The target is a transketolase-like pyrimidine-binding domain-containing protein.

Target sequence: MMSHTNTQRHNSRARFFQGLIKLAEKDSSIILLTNDVGYSFVEKFAQLYPKQFLNCGIMEQTITGIAAGLALAGKKPYYYSMIPFVIMRNYEQLRNDILLQGLNVKLVAVQGGESYKFLGESHNMVCDDEDIKLLTHLPVDIYIPGEEGDVVEKTVEATYNIQKPAYIRL

Starting minibinder sequence: MEKKEIFRVGDDGKFIITEDENGNVSFTINSTDLSLTELLAIFGYLALLATSKGIELPSVDLEGLSIDEMIEKLIKVIEEINKKN

Modelled complex:
Amino acid sequence: MMSHTNTQRHNSRARFFQGLIKLAEKDSSIILLTNDVGYSFVEKFAQLYPKQFLNCGIMEQTITGIAAGLALAGKKPYYYSMIPFVIMRNYEQLRNDILLQGLNVKLVAVQGGESYKFLGESHNMVCDDEDIKLLTHLPVDIYIPGEEGDVVEKTVEATYNIQKPAYIRL
Amino acid sequence: MEKKEIFRVGDDGKFIITEDENGNVSFTINSTDLSLTELLAIFGYLALLATSKGIELPSVDLEGLSIDEMIEKLIKVIEEINKKN
């Protein structure tokens, strides 16, 4: 029996940000936005590209507007956080300012691990497809890569090459 | 000696941010019809620049602020950047 728990989720996240680091080396318009969650996966990016990394703290609704504005100004923002922060607390701004406007913002979302269960549903989904149900009626491409082969790396490249909103669940 | 443009919103440069060789930042406002989204772009870019220089910005809720209040906050961020020089 193979272990397919936290190691598999961390593998996809690490692979995604390794791919983003490669893109940011050649594209200074990539901006990684986050709040104070999951910092270990983005720490290398922040060290390598301090002018392309913004930790906004706890300003989830402001970070969504910042991402929309940066995309409007020609930057390529990637907003990384837990699923409720990326698509739920900010739903009106996300819907109106990014998705319906077709702005090139990449929404990179994760489900909280064991360490976040103590925060309850405010930091987790109530069902396995809650995020999908919220987004399927909106103009956003949805990517949920597994870990097989090079699917994560292909997701990084595919989403980077489209100038449209995308939701990427890792 | 020279100032260079490092960021703008609007094709005609409604708001332009420049930086001199010492890292001092200034701005030019060429239009007063900036949208909320354009103001947030300016704030986001200035926040990037400030944090890259080690300036810790306070938690700020921009939601509900008037355009003038947002511009005042943008100016304060520029002042903090320039104090680091």

All structures and binding effects here are computed predictions, not measurements.

Is the A41Y+S59F mutant predicted to enhance binding to the target?

Result: No, it sharply reduces predicted binding, and the starting design remains the current lead. The binder's Ala41, in helix 1, rests against target Gly69, while its loop residue Ser59 grazes target Ile58. The mutant cannot be placed reliably on the target. A tyrosine may not fit so close to the target's helix backbone, but the accompanying phenylalanine could also be responsible.

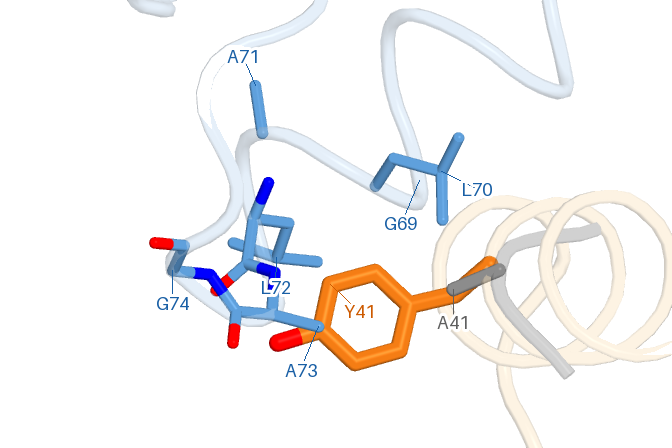
A41Y beside target Gly69, Leu70 and Ala73, with the old side chain in gray, the new one in orange and target residues in blue. The close-ups each come from a single predicted structure, whose polar contacts are dashed; the text goes by what most predictions agree on, which may be fewer bonds.

How does S52Q change predicted binding?

Result: It erodes predicted binding. The binder's Ser52, in helix 1, lies against target Lys51. With glutamine, also polar but longer, the binder's position becomes uncertain, which suggests that a compact side chain suits this spot.

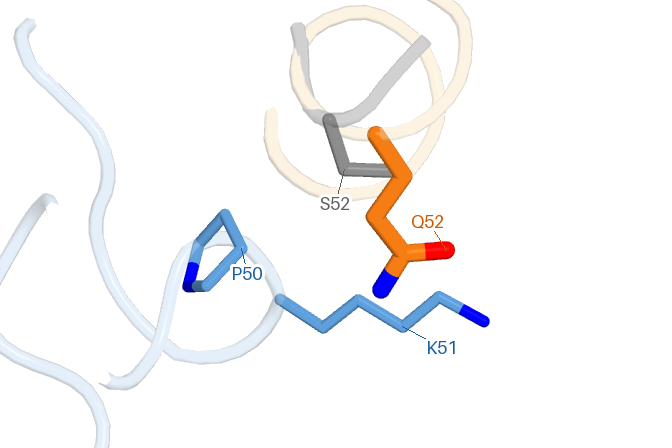
S52Q with target Pro50 and Lys51.

Suppose L48V is introduced into the binder. What happens to its binding?

Result: It is expected to improve greatly, and this mutant becomes the current lead. Leu48, in the binder's helix 1, contacts target Ile31, Lys51 and Gln52. Valine keeps Lys51 and trades the others for target Leu54. Shorter and branched nearer the backbone, it may let the helix settle more comfortably on this largely nonpolar patch.

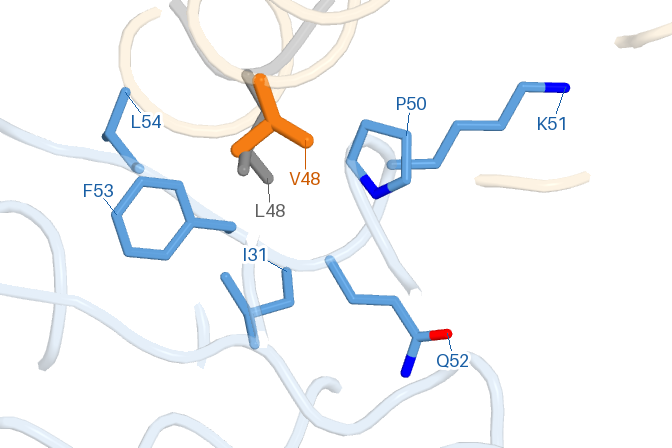
L48V among target Ile31, Lys51, Gln52 and Leu54.

Where does the R8L+E19Y mutant land relative to the current lead?

Result: Far below it in predicted binding. The binder's Arg8, in strand 1, only brushes target Ala73, but its Glu19, in strand 2, forms a salt bridge with target Lys51. No dependable complex emerges for the mutant. Tyrosine lacks the negative charge that the bridge needs, a plausible cost, although the two changes are not separated here.

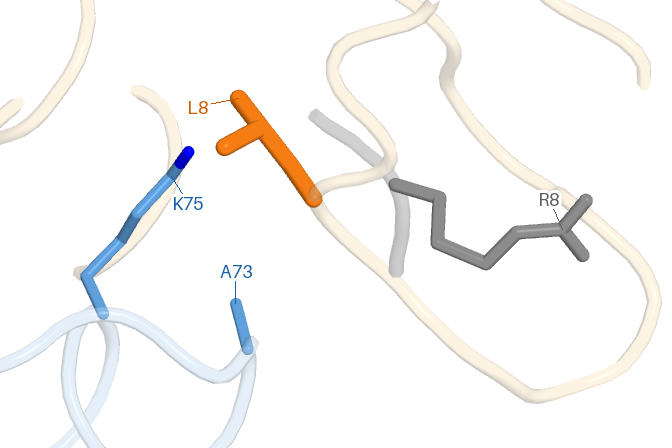
R8L near target Ala73 and Lys75.

True or false: L40W+E63L strengthens predicted binding?

Result: False; predicted binding gets much weaker. The binder's Leu40, in helix 1, sits on target Gly65 and Ile66, and tryptophan keeps both while reaching target Thr62. Binder loop position 63 skims target Gln61 and Thr62 as either glutamate or leucine. These contacts do not explain the drop.

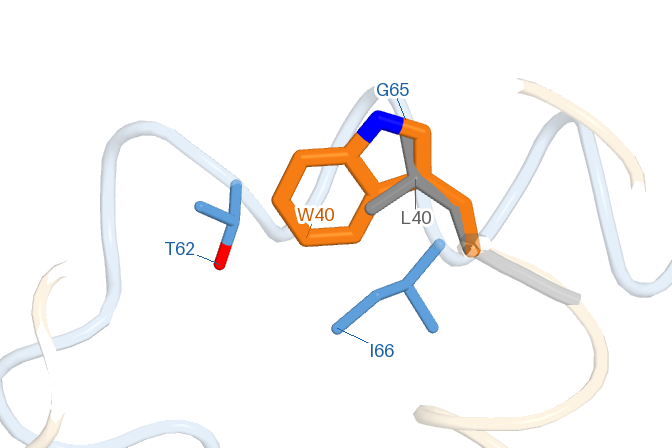
L40W with target Thr62, Gly65 and Ile66.

Tighter or looser binding after E56D+D61N?

Result: Much looser, by prediction. Both changes lie in a binder loop. Position 56 has no lasting contact with the target before or after, and replacing Asp61 with neutral asparagine removes just a faint touch on target Met59. So small a difference at the interface leaves the loss unexplained.

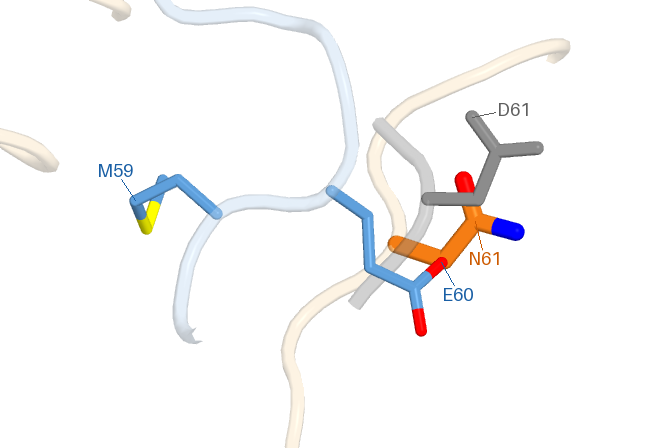
D61N near target Met59 and Glu60.

Is the Y45L+E63P mutant expected to enhance binding?

Result: No, it greatly reduces expected binding. The binder's Tyr45, in helix 1, lies against target Ile31, Leu70 and Lys75, whereas its Glu63 hardly meets the target. The mutant has no well-defined binding position. Leucine may fail to cover the surface that the aromatic ring spans, proline may distort the loop, or both.

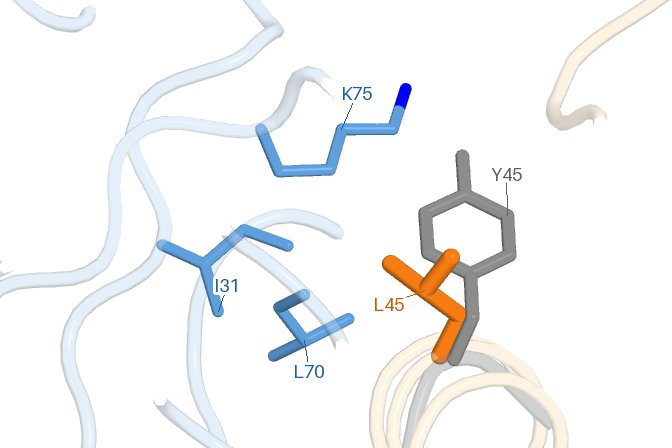
Y45L with target Ile31, Leu70 and Lys75.

Briefly, what does E19M do to binding?

Result: It erodes modelled binding. Uncharged methionine gives up the salt bridge from binder Glu19 to target Lys51 and finds no steady partner. Elsewhere, binder Thr37 gains contact with target Ala68, but the backbone hydrogen bond from binder Ile6 to target Lys75 disappears, as does the contact of binder Tyr45 with target Leu70. The charge pair probably helps hold the wider interface in register.

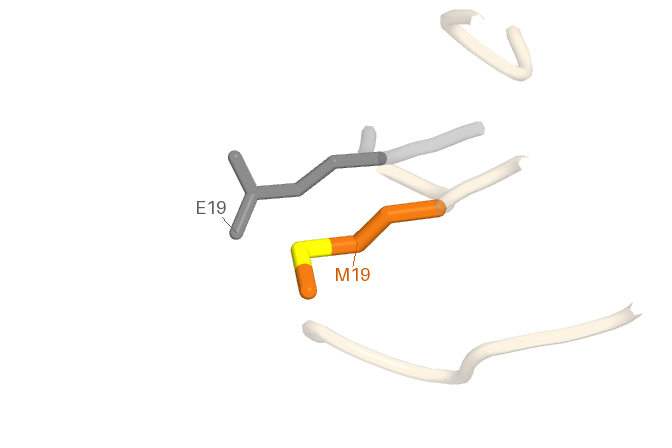
E19M, with no target residue near enough to be drawn.

Suppose the binder receives R8I+S52D. How does its binding respond?

Result: It is predicted to weaken severely. In the current lead, Arg8 grazes target Ala73 and Ser52 nestles against target Pro50 and Lys51; the mutant's placement is unresolved. Aspartate might seem a natural partner for that lysine, but a nearby opposite charge does not guarantee a salt bridge. Either change could be at fault.

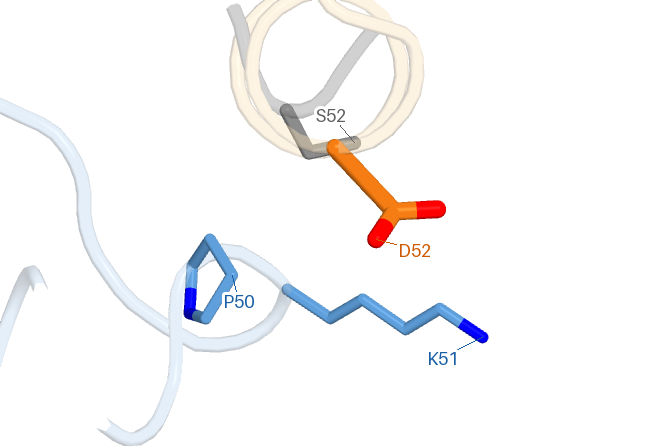
S52D beside target Pro50 and Lys51.

Where does E19Q+S52D stand against the current lead?

Result: Far below it, according to the prediction. The binder's Glu19 and Ser52 both meet target Lys51, and this mutant effectively moves the negative charge from the first position to the second. No trustworthy arrangement results, so aspartate at 52 appears unable to stand in for the original salt bridge.

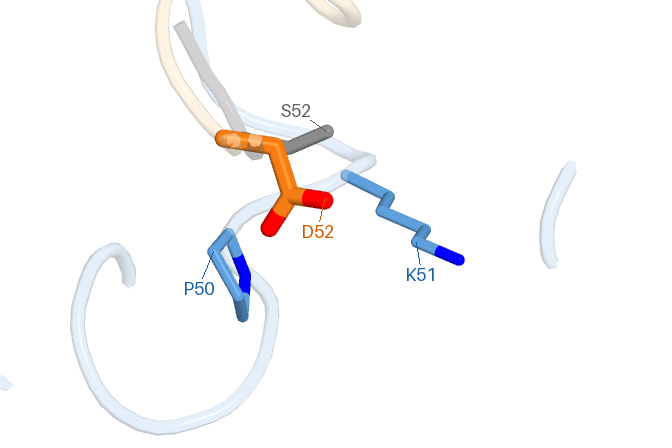
S52D and the neighbouring target residues Pro50 and Lys51.

True or false: T37Q+V48I strengthens computed binding?

Result: True, computed binding improves, and both changes join L48V's helix in the current lead, with isoleucine superseding the valine. Binder position 37 touches target Leu72 as either threonine or glutamine. Ile48 keeps valine's contacts with target Lys51 and Leu54 and adds target Ile31, although binder Ala47 slips away from Leu54. Isoleucine may combine valine's branching with useful extra reach, but the gain cannot be assigned to it alone.

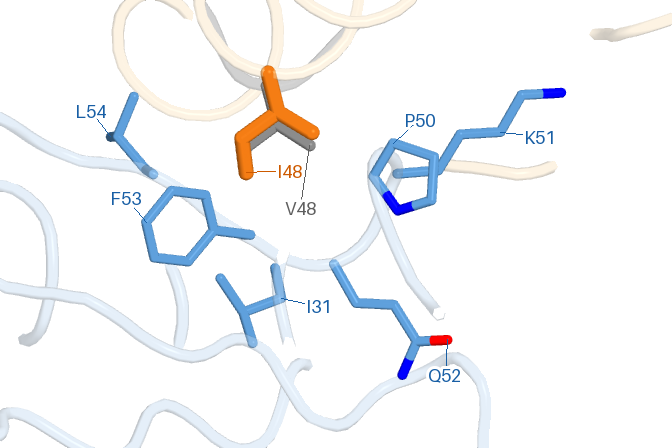
V48I among target Ile31, Lys51 and Leu54.

Tighter or looser binding when S52Q is made in this new lead?

Result: Looser, the prediction says. The binder's Ser52 now leans on target Pro50, and glutamine contacts target Lys51 instead. The same change has fared worse in two backgrounds, supporting the idea that extra length is unhelpful here.

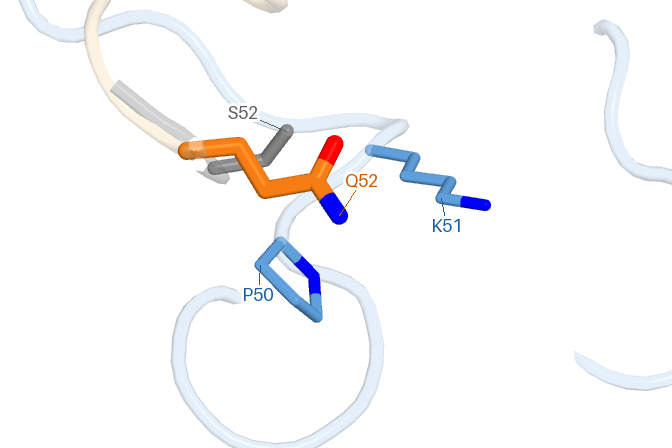
S52Q next to target Pro50 and Lys51.

Does the I48L+S52R mutant enhance modelled binding?

Result: No, modelled binding falls steeply. The binder's Ile48 covers target Ile31, Lys51 and Leu54, and its Ser52 meets target Pro50, but the mutant finds no convincing fit. Leucine has already done much worse than valine at 48, and arginine brings bulk and positive charge near target Lys51, so both changes may contribute.

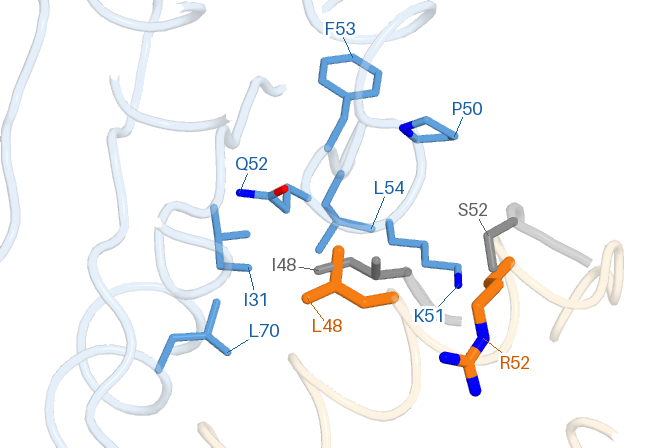
I48L+S52R with target Ile31, Pro50, Lys51 and Leu54.

In short, how does Y45H+A47S affect binding?

Result: It badly erodes predicted binding. The binder's Tyr45 spans target Ile31, Leu70 and Lys75, while its Ala47 lightly touches target Leu54. Where the mutant sits is unclear. Both changes put more polar side chains against mostly hydrophobic surface, which may make them costly to bury.

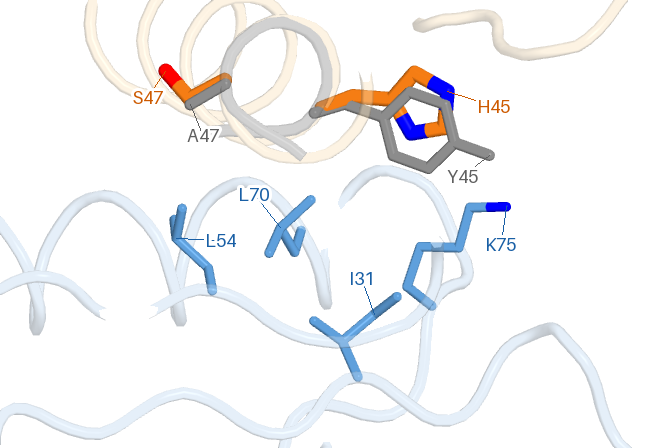
Y45H+A47S with target Ile31, Leu54, Leu70 and Lys75.

Suppose L40Y+A41G is introduced. What becomes of binding?

Result: It is expected to improve, and this mutant takes over as the current lead. The binder's Tyr40 keeps leucine's contacts with target Gly65 and Ile66 and adds target Thr62. Where Ala41 presses on target Gly69, glycine only skims that residue and target Ile66 and Leu70. Binder Ala47 also regains target Leu54, and binder Leu62 meets target Thr62.

Removing the methyl group at 41 may let the helices approach and accommodate the ring at 40, though neither change is tested alone. Tryptophan reaches the same target residues in the much poorer L40W+E63L mutant, so touching Thr62 is not sufficient.

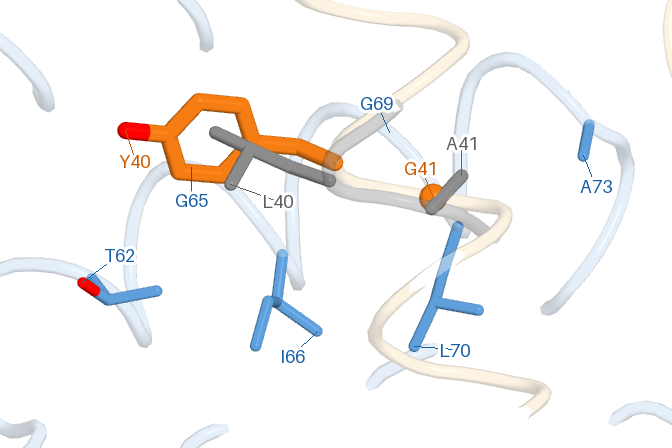
L40Y+A41G along target Thr62, Gly65, Ile66 and Gly69.

Where does Y45M land relative to the current lead?

Result: Below it in predicted binding, so tyrosine stays. Methionine preserves the contacts of binder Tyr45 with target Leu70 and Lys75. Target Ile58 even gains packing from binder Leu57 and a hydrogen bond between its backbone and that of binder Val60. The contacts do not account for the decline; perhaps a rigid ring fills this site better than a flexible chain.

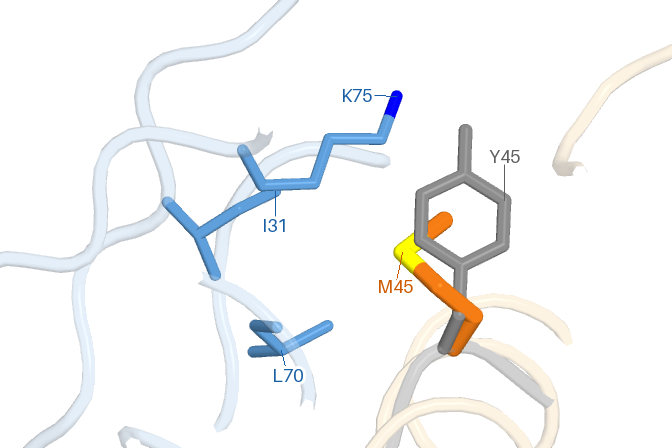
Y45M beside target Ile31, Leu70 and Lys75.

The best design overall carries T37Q+L40Y+A41G+L48I relative to the start. It is predicted to bind far better than the starting design, and its interface is modelled with confidence.

Final sequence: MEKKEIFRVGDDGKFIITEDENGNVSFTINSTDLSLQELYGIFGYLAILATSKGIELPSVDLEGLSIDEMIEKLIKVIEEINKKN

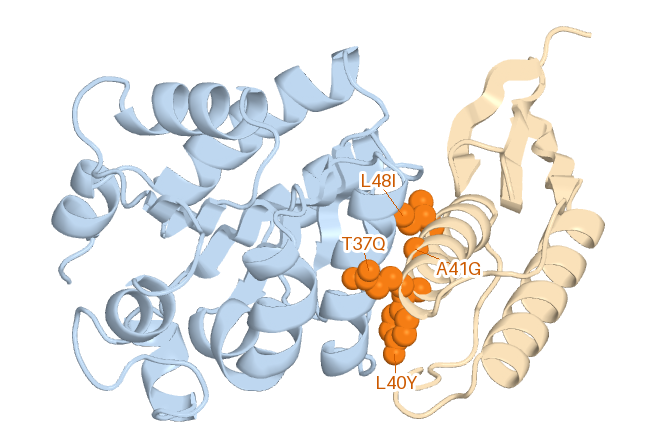
The whole final complex, with the target in pale blue, the binder in pale orange and side chains that differ from the start as orange spheres.

Against this target, the predictions favor a largely hydrophobic face on the binder's helix 1. Position 48 prefers a side chain branched near the backbone, valine or isoleucine, against target Lys51 and Leu54, with isoleucine also reaching target Ile31. Position 45 does best with tyrosine against target Leu70 and Lys75. Binder Tyr40 and Gly41 are favored as a pair along the target helix from Thr62 to Gly69, while binder Phe43 and Ala47 cover target Met59 and Leu54, respectively.

Around that core, the predictions favor a negatively charged Glu19 on the binder to pair with target Lys51, and a small Ser52 beside target Pro50 and Lys51. The final model also has binder Gln37 hydrogen bonding to the backbone of target Asp97, binder Phe7 resting on target Ala73, and backbone hydrogen bonds from binder Ile6 and Leu62 to target Lys75 and Thr62, respectively.

The single changes argue against removing the binder's charge at 19, lengthening 52, replacing the ring at 45 or keeping leucine at 48. The paired changes add more tentative warnings against bulk at 41 and against assuming that loop residues with little target contact are free to vary.